A nanobody against a quinoa glutathione transferase

The starting design is a nanobody that sits against a largely helical face of a glutathione transferase from Chenopodium quinoa. All structures and effects described here come from prediction, and no binding was measured.

Target: MANIVVWMEVKAHRFDPIATKLIHELLFTDFFGKEIDNAFVEENEAQLAKVLDVYKARLAMSKYLACKYFTLADLDHMPALQYLMRTKVKQLIDERPHVSAWCKDGLTRLAWEKVWALQEKRLKWLN

Starting nanobody: EVQLVESGGGLVQAGGSLRLSCAASGFSIEYDLTTWYRQAPGKEREWVAAIILYDLTYYADSVKGRFTISRDNSKNTVYLQMNSLKPEDTAVYYCNVNVLLGIDPSLDYWGQGTQVTVSS

A model of the two together, with the target as the first chain:
């Protein structure tokens, strides 16, 4: 319990502010045809790399952030990571094998969760 | 059943305001890209405003400063507040939700649309 809360606070205070800036600049700017501010992106990628190094050290010692089981502390990162992995930020994650494996595991769980919920309600409708 | 239902359209005088709602059922919209589009007669459908994770928002230049997109996760609803309406805003407005950013095309949902008519 305490480890879950700690890692959710790390997400909220260290990960989310940087993820917000990168998602905004890389995803919506490209989608709407605007020029990317490369200096701003590079600065925030450098900051994200520092956060990912903390995650790398933790995930080398534990399969998941808070404990040996997948928890909300892991799941809470995945909505932002699904967007970031569609951008050049993917390289920062993929060069950190334990972080990459953790990310792929979590994104599979997020995708399955959405598909399962949609299929369950769809099947109920078809009865 | 997965559904998007738009509401709030109507006839309004130029300079007036309307608030459109896009209520989702059958799935949660919290993490997904929700986009309002509009299509005027004889024109191609165009995006108007979008909202995504972290309440990040984007607006087409033609509506920036006049329209505000927002989301109420407790009601599973996205809103488009349209102020200072112009006759050029006359169109059918559609809500679109792109689940998982189009990784699975079967998870890209559209509402049936709501008519907005702005009289001069």
């Amino acid at each position: 319990m305490a480890n879950i809360v700690v890692w959710m606070e790390v997400k909220a205070h260290r990960f989310d502010p940087i993820a917000t800036k990168l998602i905004h600049e890389l995803l919506f700017t490209d989608f709407f045809g605007k020029e990317i501010d490369n200096a701003f992106v590079e600065e925030n990628e450098a900051q994200l790399a520092k956060v990912l190094d903390v995650y790398k050290a933790r995930l080398a010692m534990s399969k998941y952030l808070a404990c040996k089981y997948f928890t909300l502390a892991d799941l809470d990162h995945m909505p932002a990571l699904q967007y970031l992995m569609r951008t050049k930020v993917k390289q920062l994650i993929d060069e950190r094998p334990h972080v990459s494996a953790w990310c792929k595991d979590g994104l599979t769980r997020l995708a399955w969760e959405k598909v399962w919920a949609l299929q369950e309600k769809r099947l109920k409708w078809l009865n | 059943e997965v559904q998007l239902v738009e509401s709030g359209g109507g006839l309004v005088q130029a300079g007036g305001s309307l608030r459109l709602s896009c209520a989702a059922s059958g799935f949660s919209i919290e993490y997904d890209l929700t986009t309002w589009y509009r299509q005027a007669p004889g024109k191609e459908r165009e995006w108007v405003a979008a909202i995504i994770l972290y309440d990040l928002t984007y607006y087409a230049d033609s509506v920036k400063g006049r329209f505000t997109i927002s989301r109420d996760n407790s009601k599973n609803t996205v809103y488009l507040q349209m102020n200072s309406l112009k006759p050029e805003d006359t169109a059918v407005y559609y809500c679109n939700v792109n689940v998982l950013l189009g990784i699975d095309p079967s998870l890209d949902y559209w509402g049936q649309g709501t008519q907005v008519t702005v009289s001069s």

Residues are numbered sequentially along each chain, not by an antibody scheme, and belong to the nanobody unless assigned to the target. CDR2 covers a mostly nonpolar target surface running from Asp16 to Phe32 and taking in Pro79, Ala80 and Tyr83. CDR1 touches the target's Phe28, Pro79, Tyr83 and Lys114, while CDR3 lies against its Tyr83, Arg86, Lys114 and Leu118. Each round modifies the running best, initially this design, and is compared with it.

1. Leu53→Met, in CDR2, weakens the modelled interaction. Leucine nestles against the target's Pro79, Ala80 and Tyr83, whereas the methionine variant cannot be placed reliably. Both are hydrophobic, so the site may depend on leucine's compact, branched shape.

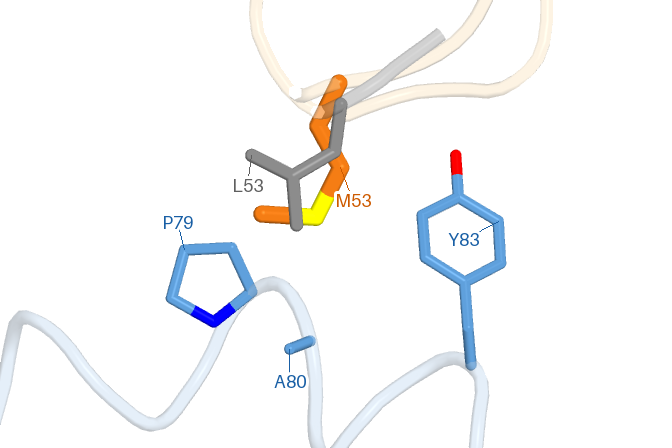
Leu53→Met beside target Pro79, Ala80 and Tyr83, with the old side chain gray, the new one orange and target residues blue. Only one of the repeated predictions is pictured each time, with dashes for its possible hydrogen bonds; the discussion ignores those that don't recur across predictions.

2. With Tyr58→Asp, in CDR2, the modelled interaction gets weaker. Tyrosine hydrogen-bonds to the target's His24 and rests against that residue, Phe28 and Phe32. The variant has no convincing placement, plausibly because a small carboxylate covers aromatic rings poorly.

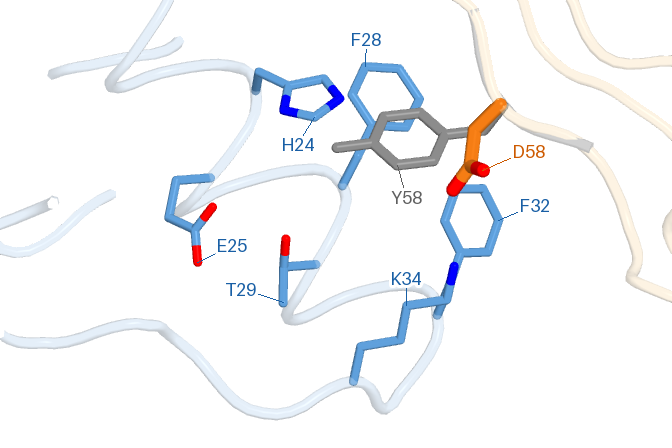
Tyr58→Asp, overlaid on the earlier pose, near target His24, Phe28 and Phe32.

3. Leu107→Phe/Tyr109→Phe, in CDR3, leaves the modelled interaction about level. Phe107 keeps the contact with the target's Leu118 and adds its Arg122. Phe109 settles against target Leu118, which tyrosine only grazed, and Lys121. Val99 also gains a backbone hydrogen bond to target Lys114, but the extra contact brings no clear advantage.

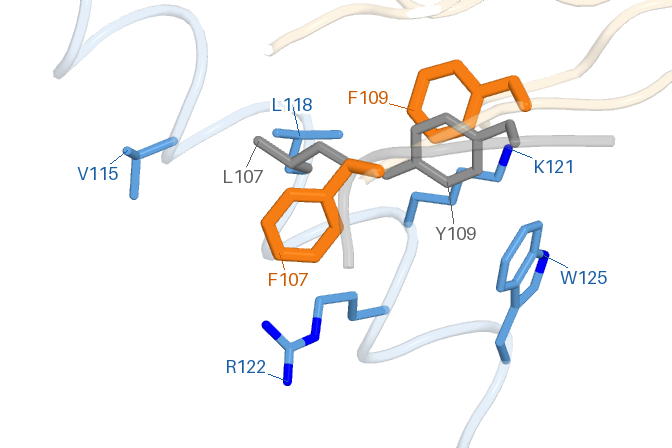
Leu107→Phe/Tyr109→Phe near target Leu118, Lys121 and Arg122.

4. Tyr31→Lys/Leu56→Asp gives a weaker modelled interaction. Tyr31, in CDR1, lies on the target's Pro79, and Leu56, in CDR2, covers its Thr20, Ile23 and His24. With charges at both sites, no dependable arrangement emerges. Burying either could be costly, and their effects cannot be separated.

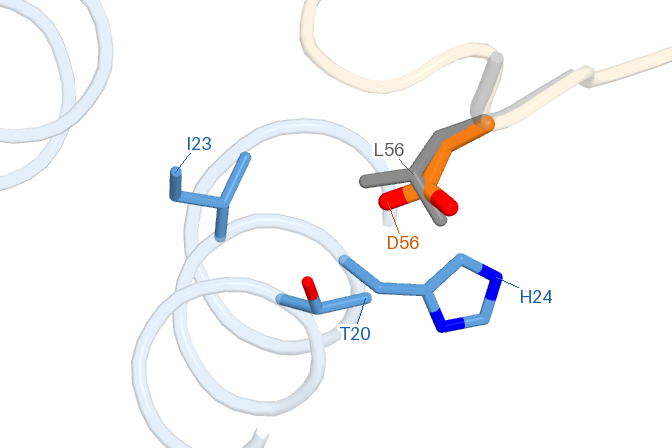
Leu56→Asp, overlaid on the earlier pose, near target Thr20, Ile23 and His24.

5. After Tyr58→Phe, the modelled interaction is weaker. The ring remains, but the hydroxyl available to bond with the target's His24 is gone, and the nanobody's placement becomes uncertain. That bond may help to locate this version of the design.

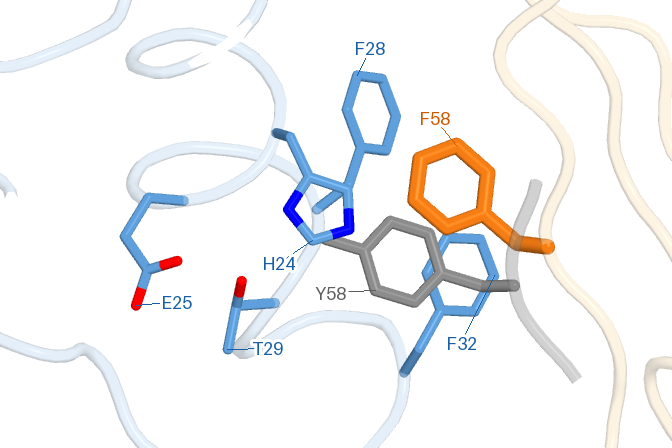
Tyr58→Phe near target His24, Phe28 and Phe32.

6. Val99→Met/Tyr109→Leu, in CDR3, makes little difference to the modelled interaction. Methionine leans on the target's Lys114, which valine hardly reached, and adds a backbone hydrogen bond to it. Leu109, like tyrosine, only skims the surface. Leu33 meanwhile leaves target Phe28, perhaps offsetting the gain.

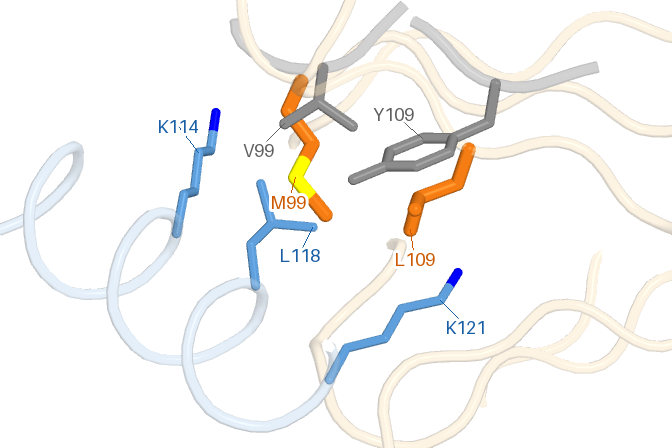
Val99→Met/Tyr109→Leu near target Lys114, Leu118 and Lys121.

7. The modelled interaction weakens with Asp32→Arg, in CDR1. Aspartate forms a salt bridge with the target's Lys114, and the arginine variant finds no credible fit. Exchanging attraction for repulsion between positive charges is the likely cause.

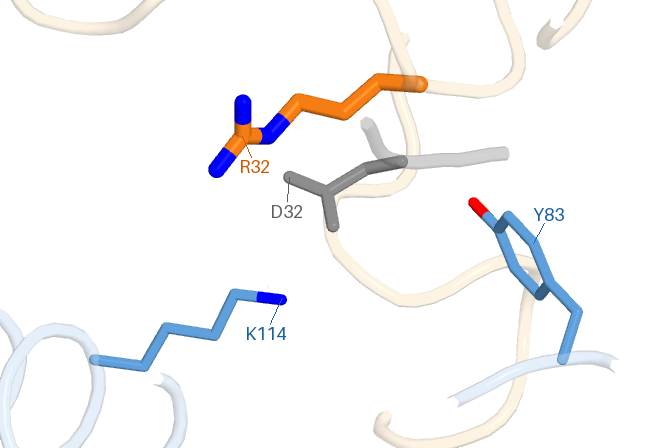
Asp32→Arg near target Tyr83 and Lys114.

8. Ser106→Asp, in CDR3, makes the modelled interaction much stronger. Serine has no lasting partner, while aspartate forms a salt bridge with the target's Arg86, probably anchoring the loop. Across the interface, Trp47, Ala50 and Tyr58 come to rest on target Phe31, with Trp47 leaving target Phe32. This variant becomes the running best.

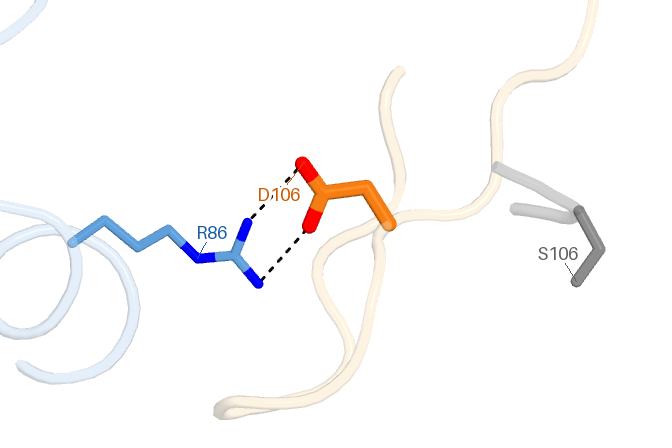
Ser106→Asp and target Arg86, with the old binder overlaid on the new pose.

9. With Tyr54→Asn, in CDR2, the modelled interaction gets much weaker. Tyrosine hydrogen-bonds to the target's Asp16 and lies across that residue, Ala19, Thr20, Ile23 and Ala80. Asparagine holds none of these, presumably lacking the reach and nonpolar surface. The nanobody shifts, and neighbouring Ala50, Leu53 and Leu56 lose contacts too.

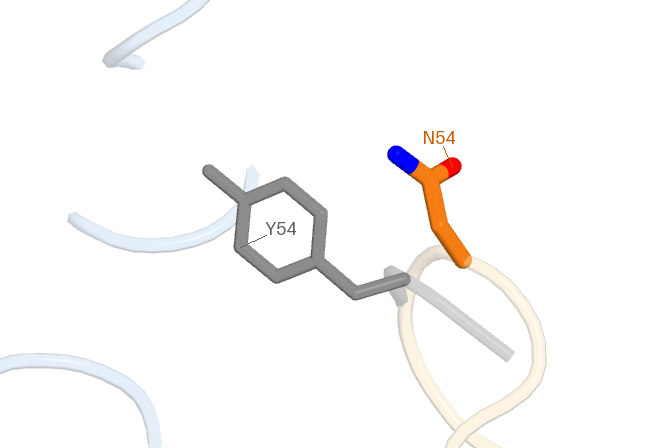
Tyr54→Asn, with the old binder overlaid on the new pose and no target residue near enough to draw.

10. Pro105→Ser, in CDR3, strengthens the modelled interaction. Proline makes no persistent contact, but the serine backbone hydrogen-bonds to the target's Arg86. So does the backbone of Leu101, and Ile103 meets target Met85, although the Asp106 salt bridge drops out. Removing proline's ring may free the loop to fold around the arginine. The replacement is carried forward.

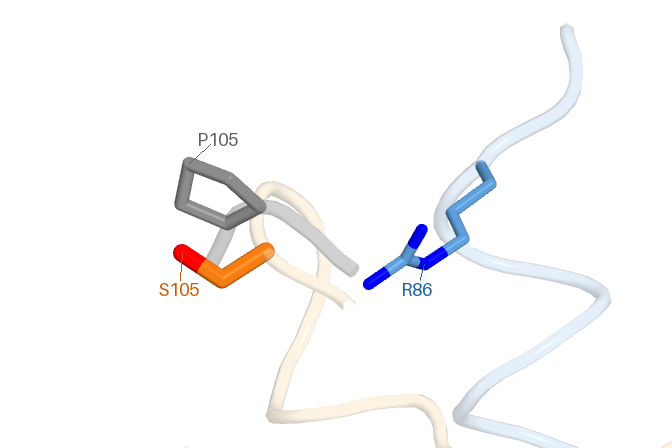
Pro105→Ser beside target Arg86.

11. Gly102→Trp/Ile103→Tyr, in CDR3, yields a weaker modelled interaction. The glycine backbone bonds to the target's Arg86, and isoleucine sits on its Met85. Tryptophan instead contacts target Lys104 and Leu107, while tyrosine just brushes target Thr108. The bulkier pair seems to draw the loop away from its partners, though either residue could be responsible.

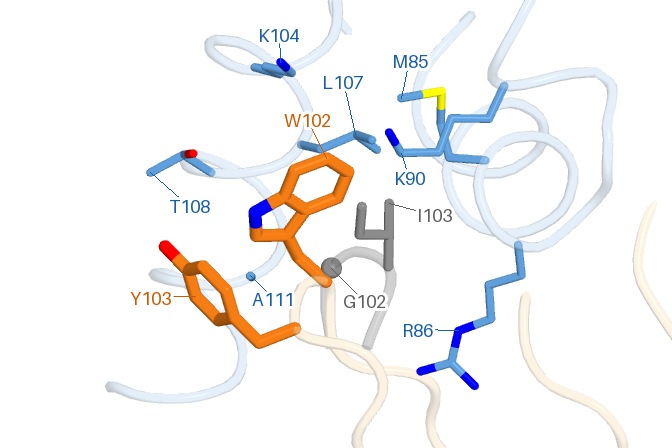
Gly102→Trp/Ile103→Tyr near target Met85, Arg86, Lys104, Leu107 and Thr108.

12. The modelled interaction gets weaker with Tyr58→Val. Valine touches the target's Phe28 and Phe32 but gives up tyrosine's contacts with its His24 and Phe31, including the hydrogen bond. Leu101 also loses its bond to target Arg86. A short hydrophobic side chain apparently cannot span this patch.

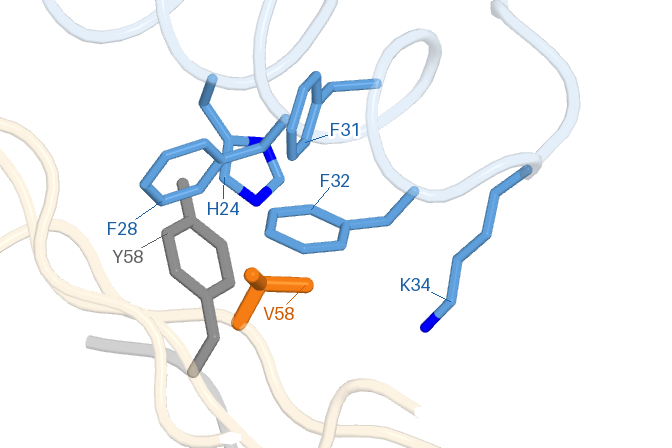
Tyr58→Val near target His24, Phe28, Phe31 and Phe32.

13. Under Tyr31→Asp, the modelled interaction is essentially unchanged. Aspartate still touches the target's Pro79, though the backbone bond from this position to target Tyr83 disappears, as does that from Leu101 to target Arg86. The ring therefore seems dispensable here.

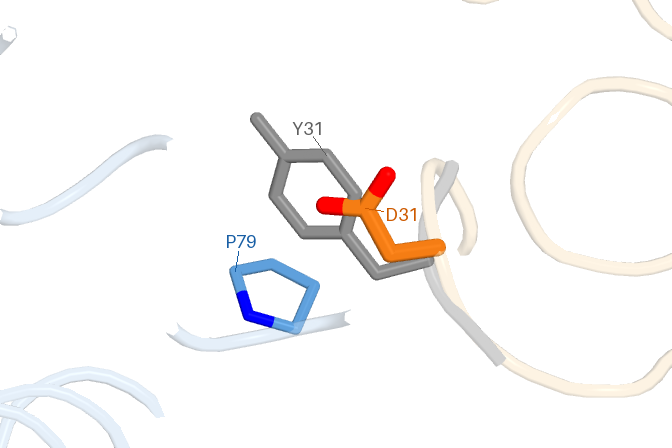
Tyr31→Asp beside target Pro79.

14. With Asp32→Glu/Leu100→Ala, the modelled interaction gets stronger. Glutamate preserves the salt bridge to the target's Lys114. In CDR3, alanine retains the contacts that leucine has by now with target Gln82 and Tyr83, and the backbone bond to Lys114, but no longer touches target Arg86. Longer reach or reduced crowding could help, and neither replacement is tested alone.
Elsewhere, Leu53 and Leu56 gain contact with target Ile23, while Val2 leaves target Leu118 and Leu33 leaves target Phe31. Tyr58 gains target Phe32 but loses its bond to target His24, so that bond alone seems not to explain the preference for tyrosine. Both replacements join the running best.

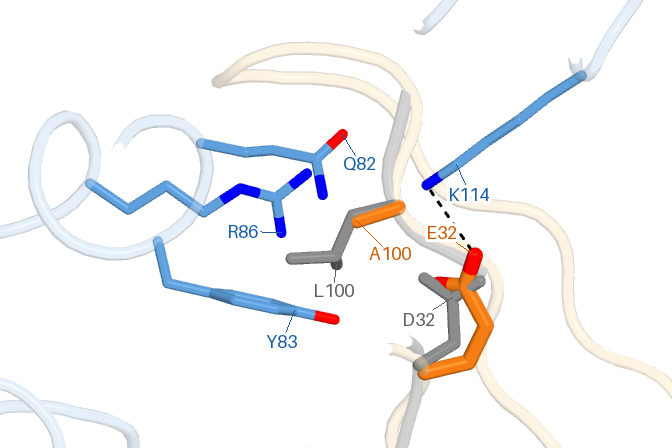
Asp32→Glu/Leu100→Ala near target Gln82, Tyr83, Arg86 and Lys114.

15. Gly26→Val, in CDR1, holds the modelled interaction roughly steady. Valine lies against the target's Leu118 and Lys121, which glycine scarcely meets, while Trp47 loses target Phe31. As in round 3, added packing at this edge appears to count for little.

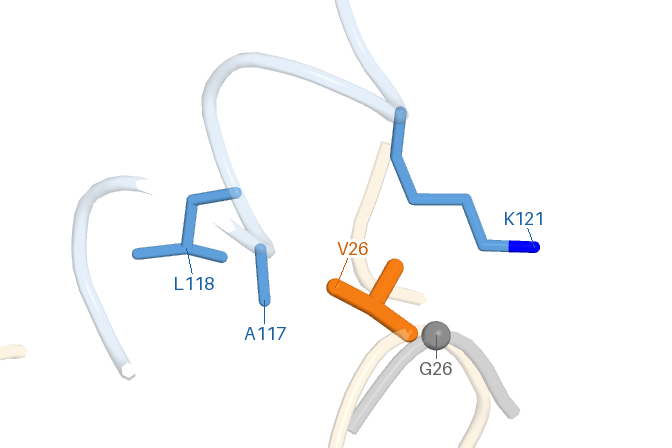
Gly26→Val near target Ala117, Leu118 and Lys121.

16. Tyr109→Phe on its own has no appreciable effect on the modelled interaction. Either ring only glances off the target's Leu118, suggesting that the hydroxyl has little role at the interface.

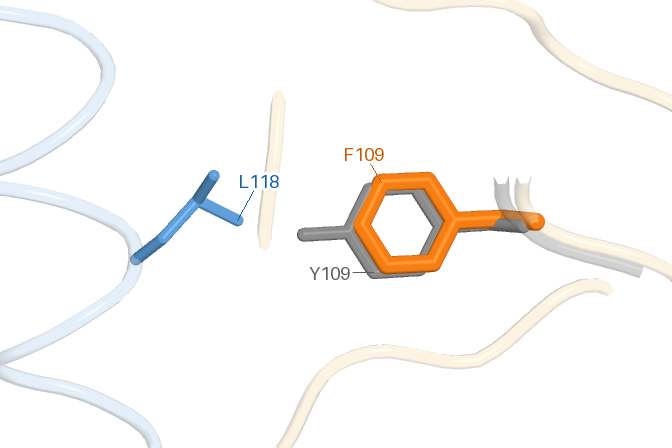
Tyr109→Phe beside target Leu118.

17. Tyr54→Val/Asp106→Gly leaves the modelled interaction far weaker. It removes the ring that spans the target's Asp16 to Ile23 and Ala80, along with the salt bridge to its Arg86, which the running best has regained. No trustworthy placement remains. Rounds 8 and 9 suggest that both losses matter, but their shares are unknown.

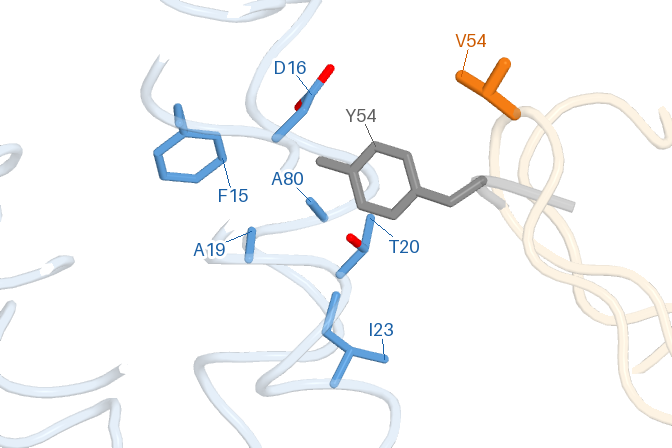
Tyr54→Val near target Asp16, Ala19, Thr20, Ile23 and Ala80.

The best design overall is that of round 14, carrying Asp32→Glu/Leu100→Ala/Pro105→Ser/Ser106→Asp. Its interface is predicted with confidence, and its modelled interaction is far stronger than at the start.

Final nanobody: EVQLVESGGGLVQAGGSLRLSCAASGFSIEYELTTWYRQAPGKEREWVAAIILYDLTYYADSVKGRFTISRDNSKNTVYLQMNSLKPEDTAVYYCNVNVALGIDSDLDYWGQGTQVTVSS

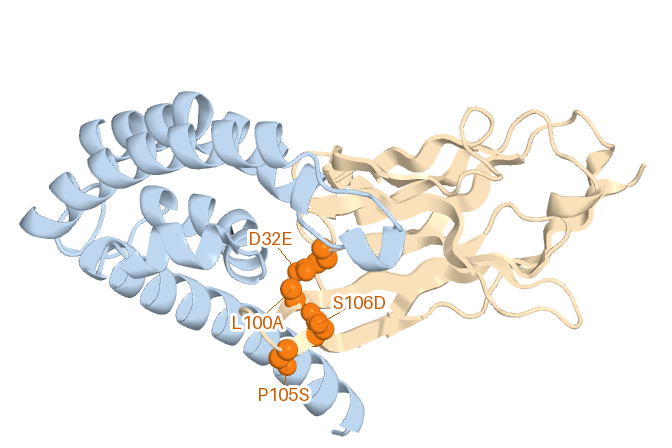
The final complex, with the target pale blue, the binder pale orange and side chains that differ from the start as orange spheres.

Against this target, the predictions favor a closely fitted CDR2 supported by complementary charges. Tyr54 supplies a long aromatic side chain with a hydroxyl for target Asp16, Leu53 a branched hydrophobe for target Pro79, Ala80 and Tyr83, and Tyr58 a broad cover for target His24 and Phe32. Leu56 fills the surface around target Ile23, though it is never varied alone.

The target's Lys114 and Arg86 are best met by acidic residues at nanobody positions 32 and 106. The favored CDR3 also offers Arg86 backbone hydrogen bonds from Gly102, Ile103 and Ser105, with a small residue at 100 and no proline at 105.

The predictions argue against shortening Tyr54, against methionine at 53, aspartate, phenylalanine or valine at 58 and a positive charge at 32, and against the paired introduction of Lys31 with Asp56 or Trp102 with Tyr103. Extra packing around the target's Leu118 and Lys121 offers little predicted gain.